The target is a phosphoglycolate phosphatase from an unclassified Acidobacteriota bacterium; the sequence may be one domain of it.

Target sequence: MTPLIVFDLDGTLVDSRLDLAGSANALLAERGQAPLSVDRVVGMVGEGARVLVGRVLAAAGTPAEGSTLDEALARFLAIYDQHLVDHTQVYPGIREAIESLDRHAALAILTNKPGHHTTRLLDALDLRAPFAEVIGGDTRWPRKPDPSSLRHLMASAGATPDTTIMVGDSPVDRDAARQARARFCLAAYGFGHVPLDARDGMLVAADSRDVQAVLLAALGIA

Starting binder: MKSEEAKKRAEAYKKSLIEQAEAAEDKLSDDEIRLWAWFVVKEIDDADFSDEEIEEEIKALKKKKNKVSAYLVELLEAVLERRRKQ

Everything here, structures and binding effects alike, is computed; none of it has been measured.

## Trial 1: A21T and F39M

Two substitutions enter the starting design together, A21T on binder helix 1 and F39M on helix 2. The pair is computed to be strongly unfavorable, so the starting design remains the incumbent, the best design so far.

In the incumbent, A21 only grazes the target's P35, while F39 lies against the target's G22, A26 and H83. The variant has no reliable predicted pose, so its new contacts cannot be read. Methionine lacks phenylalanine's aromatic ring, which may matter at 39, but the trial doesn't separate the two changes.

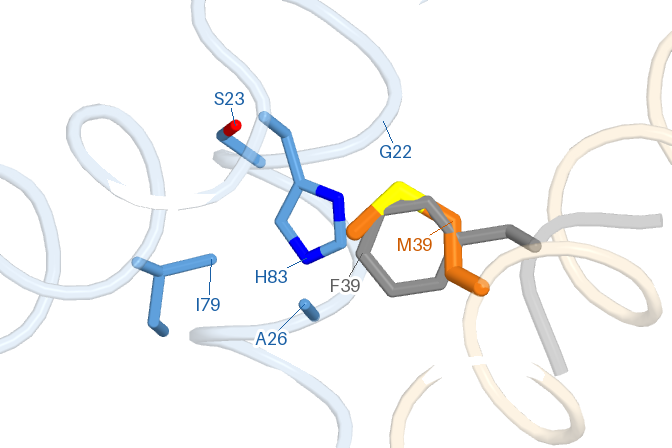
Close-up of F39M, with the old side chain in gray, the new one in orange and the target's G22, S23, A26, I79 and H83 in blue. Only one of the repeated predictions is pictured each time, with dashes for its possible hydrogen bonds; some don't hold up in repeat predictions, and the text doesn't count them.

## Trial 2: Q20N and S29T

Q20N shortens a polar side chain on helix 1, and S29T alters the loop between the helices. Together they are predicted to be beneficial, and the design carrying both becomes the incumbent.

Before the change, binder Q20 hydrogen-bonds to the backbone of the target's G32 and A34 and packs against A34. N20 gives up those hydrogen bonds and rests on A34 and P35 instead. Position 29 has no steady target contact with either residue, and nearby L28 loses its packing on the target's S37. These contacts don't explain the gain, and neither substitution can claim it alone.

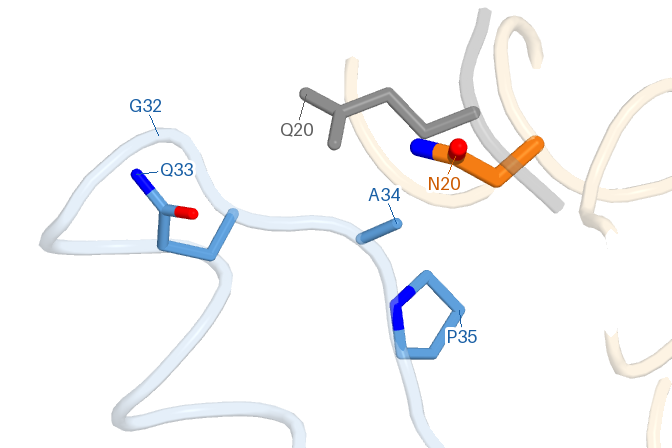
Close-up of Q20N beside the target's G32, Q33, A34 and P35.

## Trial 3: L35I and E43F

Both substitutions fall on helix 2: L35I reshapes an aliphatic side chain, and E43F replaces an acid with an aromatic ring. The pair is far inferior to the incumbent by the score and is not kept.

L35 packs on the target's L18 and H87; I35 keeps only L18. At 43, glutamate's hydrogen bond to the target's H83 gives way to phenylalanine packing on A26, I79 and H83. Meanwhile, binder W36 and F39 both lose the target's A26, although W36 gains P35, and K42 loses a hydrogen bond to the backbone of Q82. The bulky new ring may be crowding its neighbors off A26, so added contact at one position need not help the whole.

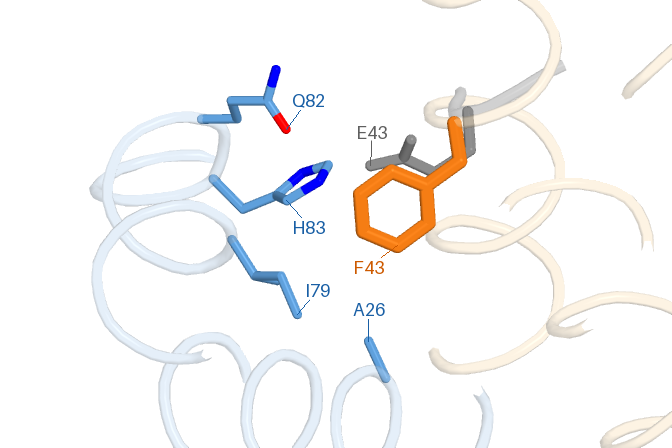
Close-up of E43F beside the target's A26, I79, Q82 and H83.

## Trial 4: L28I

This single substitution, L28I, swaps one aliphatic residue for another of equal size in the loop between the helices. Predicted binding is greatly reduced, and the incumbent stands.

L28 lightly touches the target's P35, L36 and S37, whereas I28 packs more firmly on L36 and S37. The visible losses are elsewhere, on helix 1: binder R9 loses its salt bridge with the target's E30 and its packing on R75, and Y13 loses A29. Isoleucine's different branching may suit this spot poorly, but the local contacts alone don't account for so large a drop.

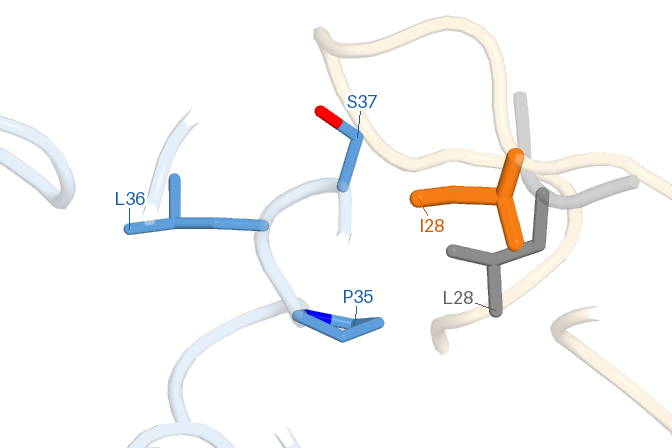
Close-up of L28I beside the target's P35, L36 and S37.

## Trial 5: N20Q and F39Y

N20Q restores the starting residue on helix 1, while F39Y adds a hydroxyl to the aromatic ring on helix 2. The combination is predicted to be highly deleterious, and neither change is carried forward.

The incumbent's N20 packs on the target's A34 and P35, and its F39 on G22, A26, I79 and H83. No trustworthy pose emerges for the variant. Since glutamine at 20 was already present in the starting design, suspicion leans toward F39Y, whose extra polar group may be unwelcome where phenylalanine packs. That remains an inference, because the two were tested together.

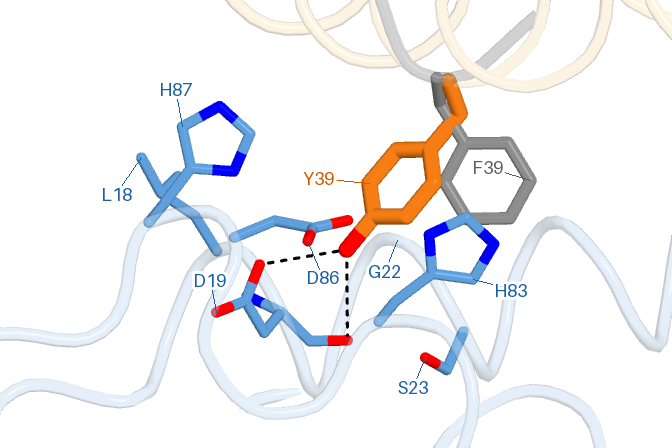
Close-up of F39Y beside the target's L18, D19, G22, S23, H83, D86 and H87.

## Trial 6: D26E and W36F

D26E lengthens an acidic side chain on helix 1, and W36F trades a large aromatic residue for a smaller one on helix 2. The pair is superior by the score and becomes the new incumbent.

Position 26 has no steady target contact before or after. W36 packs on the target's G22, N25 and A26; F36 keeps G22 and N25 but exchanges A26 for P35. Binder S16 and N20 gain hydrogen bonds to the backbone of the target's A29 and G32, respectively, and L28 regains S37. Against this, R9 loses its contacts with E30 and R75. The smaller ring may let the surrounding residues settle closer, though the credit is shared with D26E.

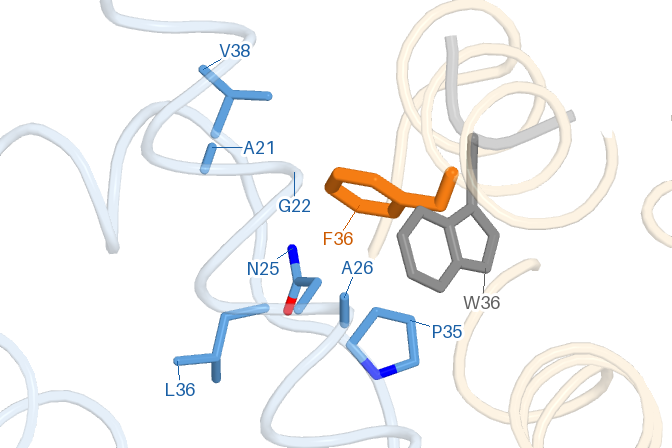
Close-up of W36F beside the target's A21, G22, N25, A26, P35, L36 and V38.

## Trial 7: Y13D and E32F

Y13D puts a short acid on helix 1, and E32F puts an aromatic ring on helix 2. Together they are computed to be very unfavorable, leaving the incumbent in place.

In the incumbent, Y13 packs on the target's A26 and E30 and hydrogen-bonds to E30. E32 packs on S37 and V38, and its side chain hydrogen-bonds to the backbone of V38. The variant's pose is too uncertain to interpret. Phenylalanine's side chain cannot make E32's hydrogen bond, which is a plausible part of the problem, but Y13D may contribute too.

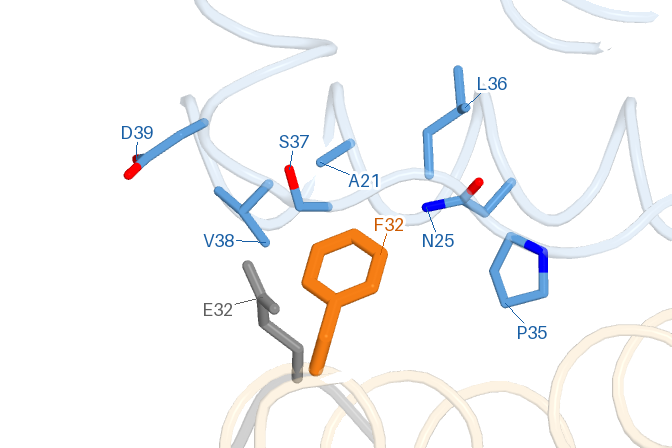
Close-up of E32F, the variant laid onto the earlier design's pose, beside the target's A21, N25, P35, L36, S37, V38 and D39.

## Trial 8: L28F

L28F returns to the loop position, this time with a larger, aromatic side chain. Predicted binding falls sharply, and leucine stays.

F28 keeps L28's packing on the target's P35 and S37 and adds L36, so its own contacts look richer. The losses appear around it: binder S16 and N20 no longer hydrogen-bond to the backbone of A29 and G32, and L35 loses H87. Phenylalanine's extra bulk may disturb how the rest of the binder sits.

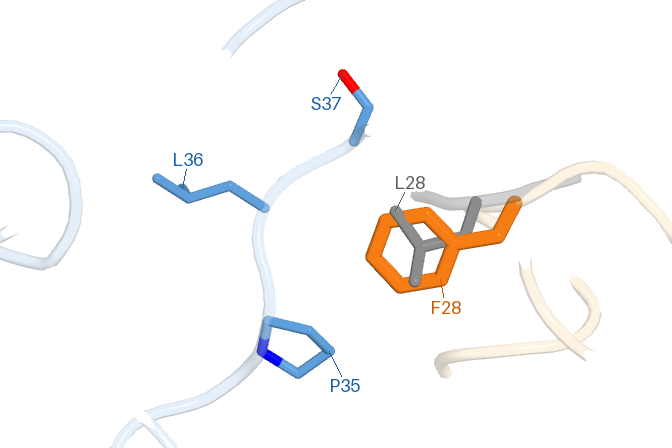
Close-up of L28F beside the target's P35, L36 and S37.

## Trial 9: F36I and E43D

On helix 2, F36I replaces an aromatic residue with an aliphatic one, and E43D shortens an acid. This variant is inferior by the score, and the incumbent is retained.

F36 packs on the target's G22, N25 and P35, but I36 holds only P35. D43 gains a hydrogen bond to H83, where E43 makes only slight contact. F39 also gains S23, and K42 a hydrogen bond to the backbone of Q82, while Y13 loses E30 and N20 loses its hydrogen bond to G32. Isoleucine's smaller, non-aromatic side chain probably covers less of the target, although E43D is not ruled out as a cause.

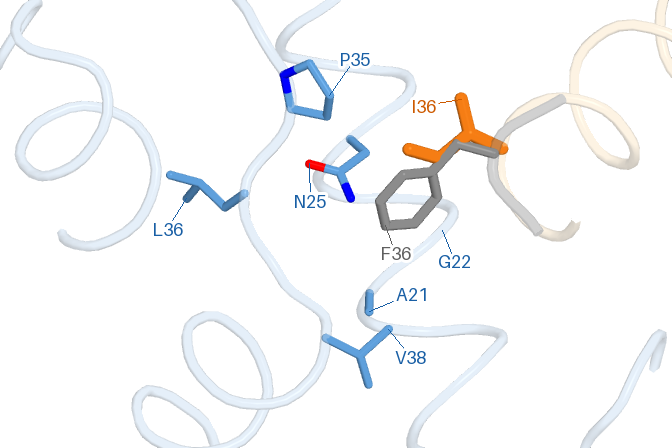
Close-up of F36I beside the target's A21, G22, N25, P35, L36 and V38.

## Trial 10: A12M and F36M

A12M enlarges a small residue on helix 1, and F36M tries a flexible side chain at 36. The two together are predicted to be deleterious, so both are dropped.

A12 barely reaches the target's A29, whereas M12 packs on E30. M36 retains N25 and P35 but loses G22, and binder L35 loses H87. As with isoleucine, the aromatic ring is gone and so is the G22 contact, which may be the cost. The new contact at 12 doesn't make up for it in the prediction.

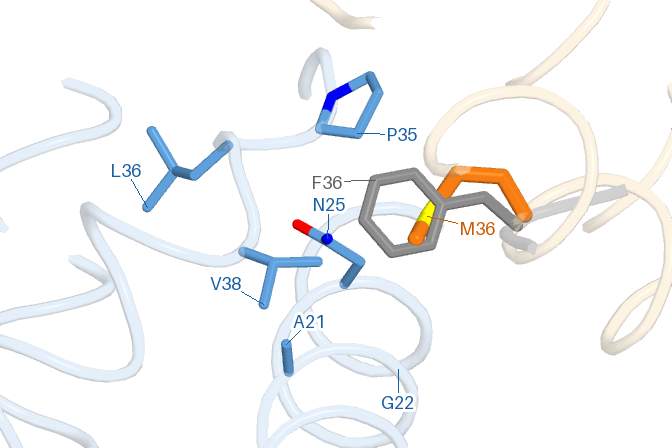
Close-up of F36M beside the target's A21, G22, N25, P35, L36 and V38.

## Trial 11: Y13E

The single substitution Y13E places an acid on helix 1. It is predicted to be neutral, and the incumbent keeps its tyrosine.

Y13 packs on the target's A26 and E30 and hydrogen-bonds to E30. E13 packs on A29 and E30, but now two negative charges lie close together. Other contacts improve: binder R9 packs on E30 and R75, and S16 hydrogen-bonds to the backbone of Q33. Those gains may offset the unfavorable charge pairing.

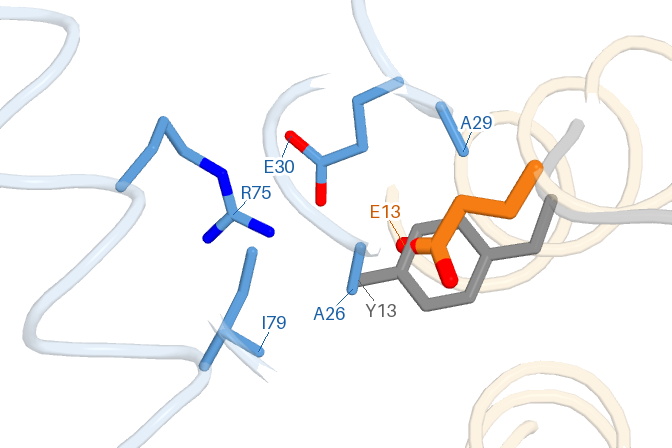
Close-up of Y13E beside the target's A26, A29, E30, R75 and I79.

## Trial 12: L35K

L35K puts a positive charge in place of an aliphatic side chain on helix 2. Predicted binding is reduced, and the change is set aside.

L35 packs on the target's L18 and H87; K35 keeps L18 alone. Around it, binder F36 trades G22 and P35 for A26, F39 gains A26, L28 gains L36, and K42 loses H83. A charged side chain is a poor match for the hydrophobic L18, a likely reason for the decline.

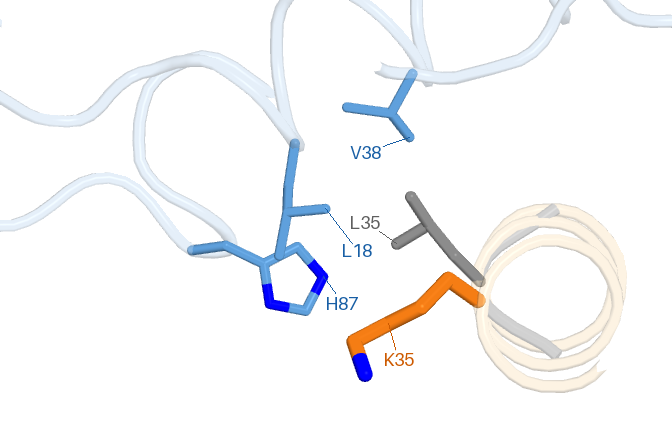
Close-up of L35K beside the target's L18, V38 and H87.

## Trial 13: Y13G and L35K

L35K appears again, now joined by Y13G, which removes the side chain at 13. The double variant is far inferior to the incumbent by the score.

Its pose can't be relied on, so only the lost starting contacts are clear: Y13 with the target's A26 and E30, and L35 with L18 and H87. L35K alone is less damaging and keeps a readable pose. Adding Y13G therefore appears to make matters worse, plausibly because glycine has no side chain to reach E30.

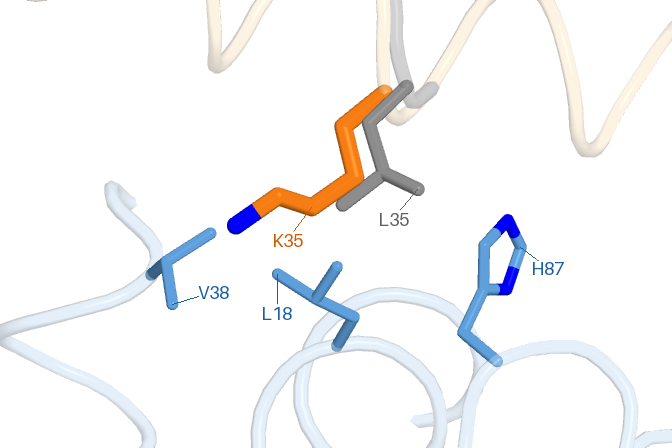
Close-up of L35K, the variant laid onto the earlier design's pose, beside the target's L18, V38 and H87.

## Trial 14: L17E and E32T

L17E introduces a charge on helix 1, and E32T shortens a side chain on helix 2. Together they are computed to be strongly unfavorable, and the incumbent survives unchanged.

L17 makes only marginal contact with the target's P35, while E32 packs on S37 and V38 and hydrogen-bonds to the backbone of V38. The variant yields no dependable pose. Threonine is shorter than glutamate and may fail to keep that hydrogen bond, but the effect of L17E is not separated.

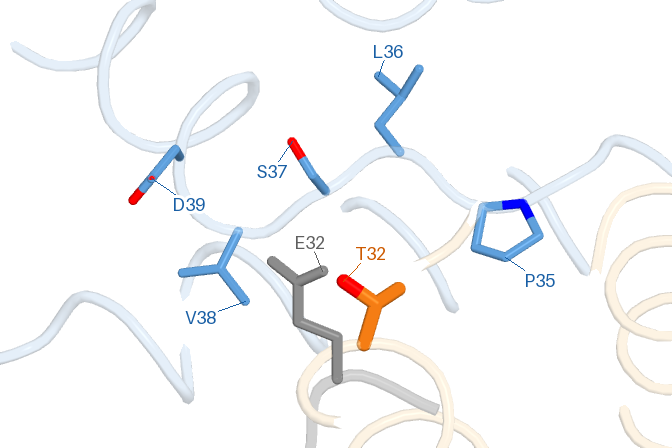
Close-up of E32T, the variant laid onto the earlier design's pose, beside the target's P35, L36, S37, V38 and D39.

## Trial 15: N20S and F36R

N20S trims a polar side chain on helix 1, and F36R swaps an aromatic residue for a charged one on helix 2. The pair is predicted to be severely deleterious and is rejected.

N20 hydrogen-bonds to the backbone of the target's G32 and packs on A34; F36 packs on G22, N25 and P35. With no confident placement of the variant, replacement contacts are unknown. Arginine's charge is a doubtful substitute for a ring packed on P35, though N20S may share the blame.

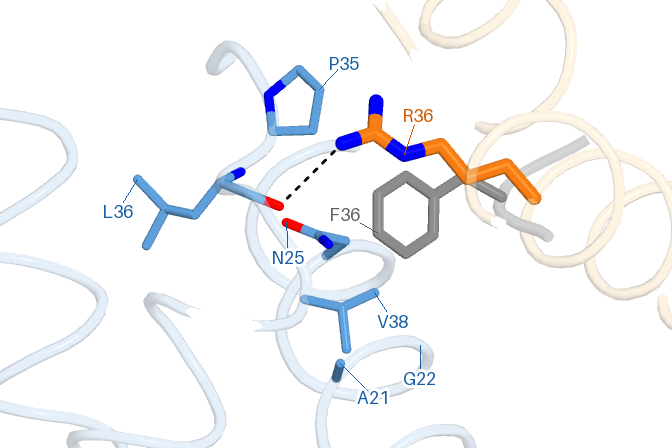
Close-up of F36R beside the target's A21, G22, N25, P35, L36 and V38.

## Trial 16: Y13R

Y13R, made alone, places a positive charge on helix 1. Predicted binding is improved, and this variant becomes the incumbent.

R13 keeps Y13's packing on the target's A26 and E30, adds A29, and replaces the hydrogen bond to E30 with a salt bridge. Binder R9 also packs on E30 and R75, and S16 on G32. One drawback is that R13 lies near the target's R75, which is also positive. The attraction to E30 probably outweighs that repulsion.

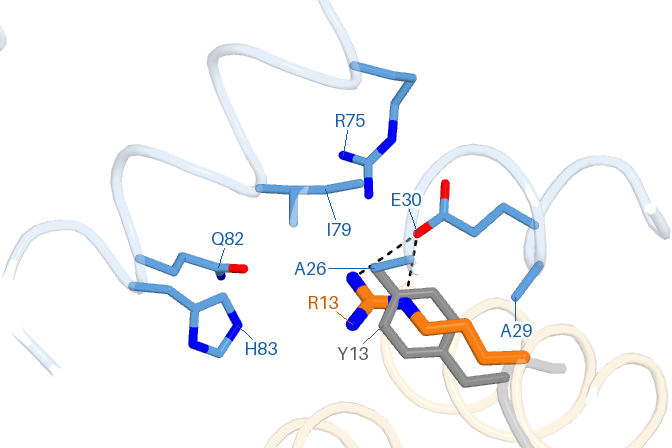
Close-up of Y13R beside the target's A26, A29, E30, R75, I79, Q82 and H83.

## The final design

The overall best is the design from trial 16, carrying Q20N, S29T, D26E, W36F and Y13R. It is computed to be far superior to the starting design, with a confident predicted interface.

Final binder: MKSEEAKKRAEARKKSLIENAEAAEEKLTDDEIRLFAWFVVKEIDDADFSDEEIEEEIKALKKKKNKVSAYLVELLEAVLERRRKQ

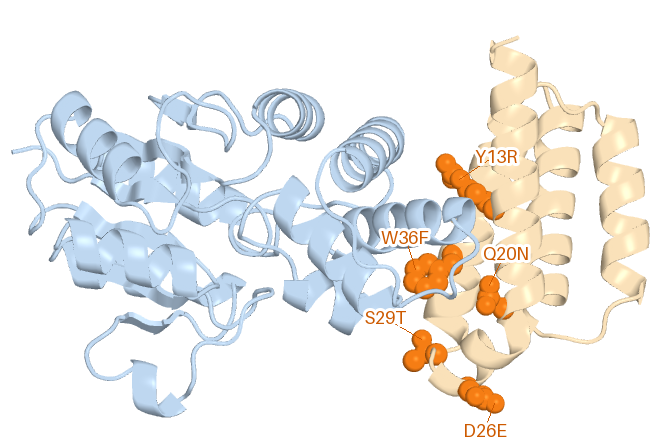
The whole final complex, with the target in pale blue, the binder in pale orange and the side chains that differ from the start as orange spheres.

## What this target wants from a binder

The predictions favor a positive charge at binder position 13, facing the target's E30. Arginine is the clearest single gain, glutamate is neutral, and glycine and aspartate appear only in failed pairs.

On helix 2, position 36 favors phenylalanine, which packs on the target's G22, N25, P35 and V38. Isoleucine, methionine and arginine all fare worse there, each alongside another change. Position 39 also seems to want phenylalanine, against G22, S23 and H83, but methionine and tyrosine were likewise tested only in pairs. Position 35 favors leucine against L18 and H87: lysine is worse on its own, and isoleucine fails in company.

Loop position 28 favors leucine specifically, since isoleucine and phenylalanine each fail alone despite packing on the target. At 32, glutamate hydrogen-bonds to the backbone of V38, and neither pair that removes it succeeds. Position 20 favors a polar side chain near G32 and A34, with asparagine in the best design, though its own effect is never isolated. W38, which packs on D86 and H87, is never varied, so its importance is untested.

What to avoid, then, is charge in place of the hydrophobic residue at 35, and probably at 36, and bulk added for its own sake. Several variants gain contacts locally and still score worse, so a substitution is best judged by what happens across the whole interface.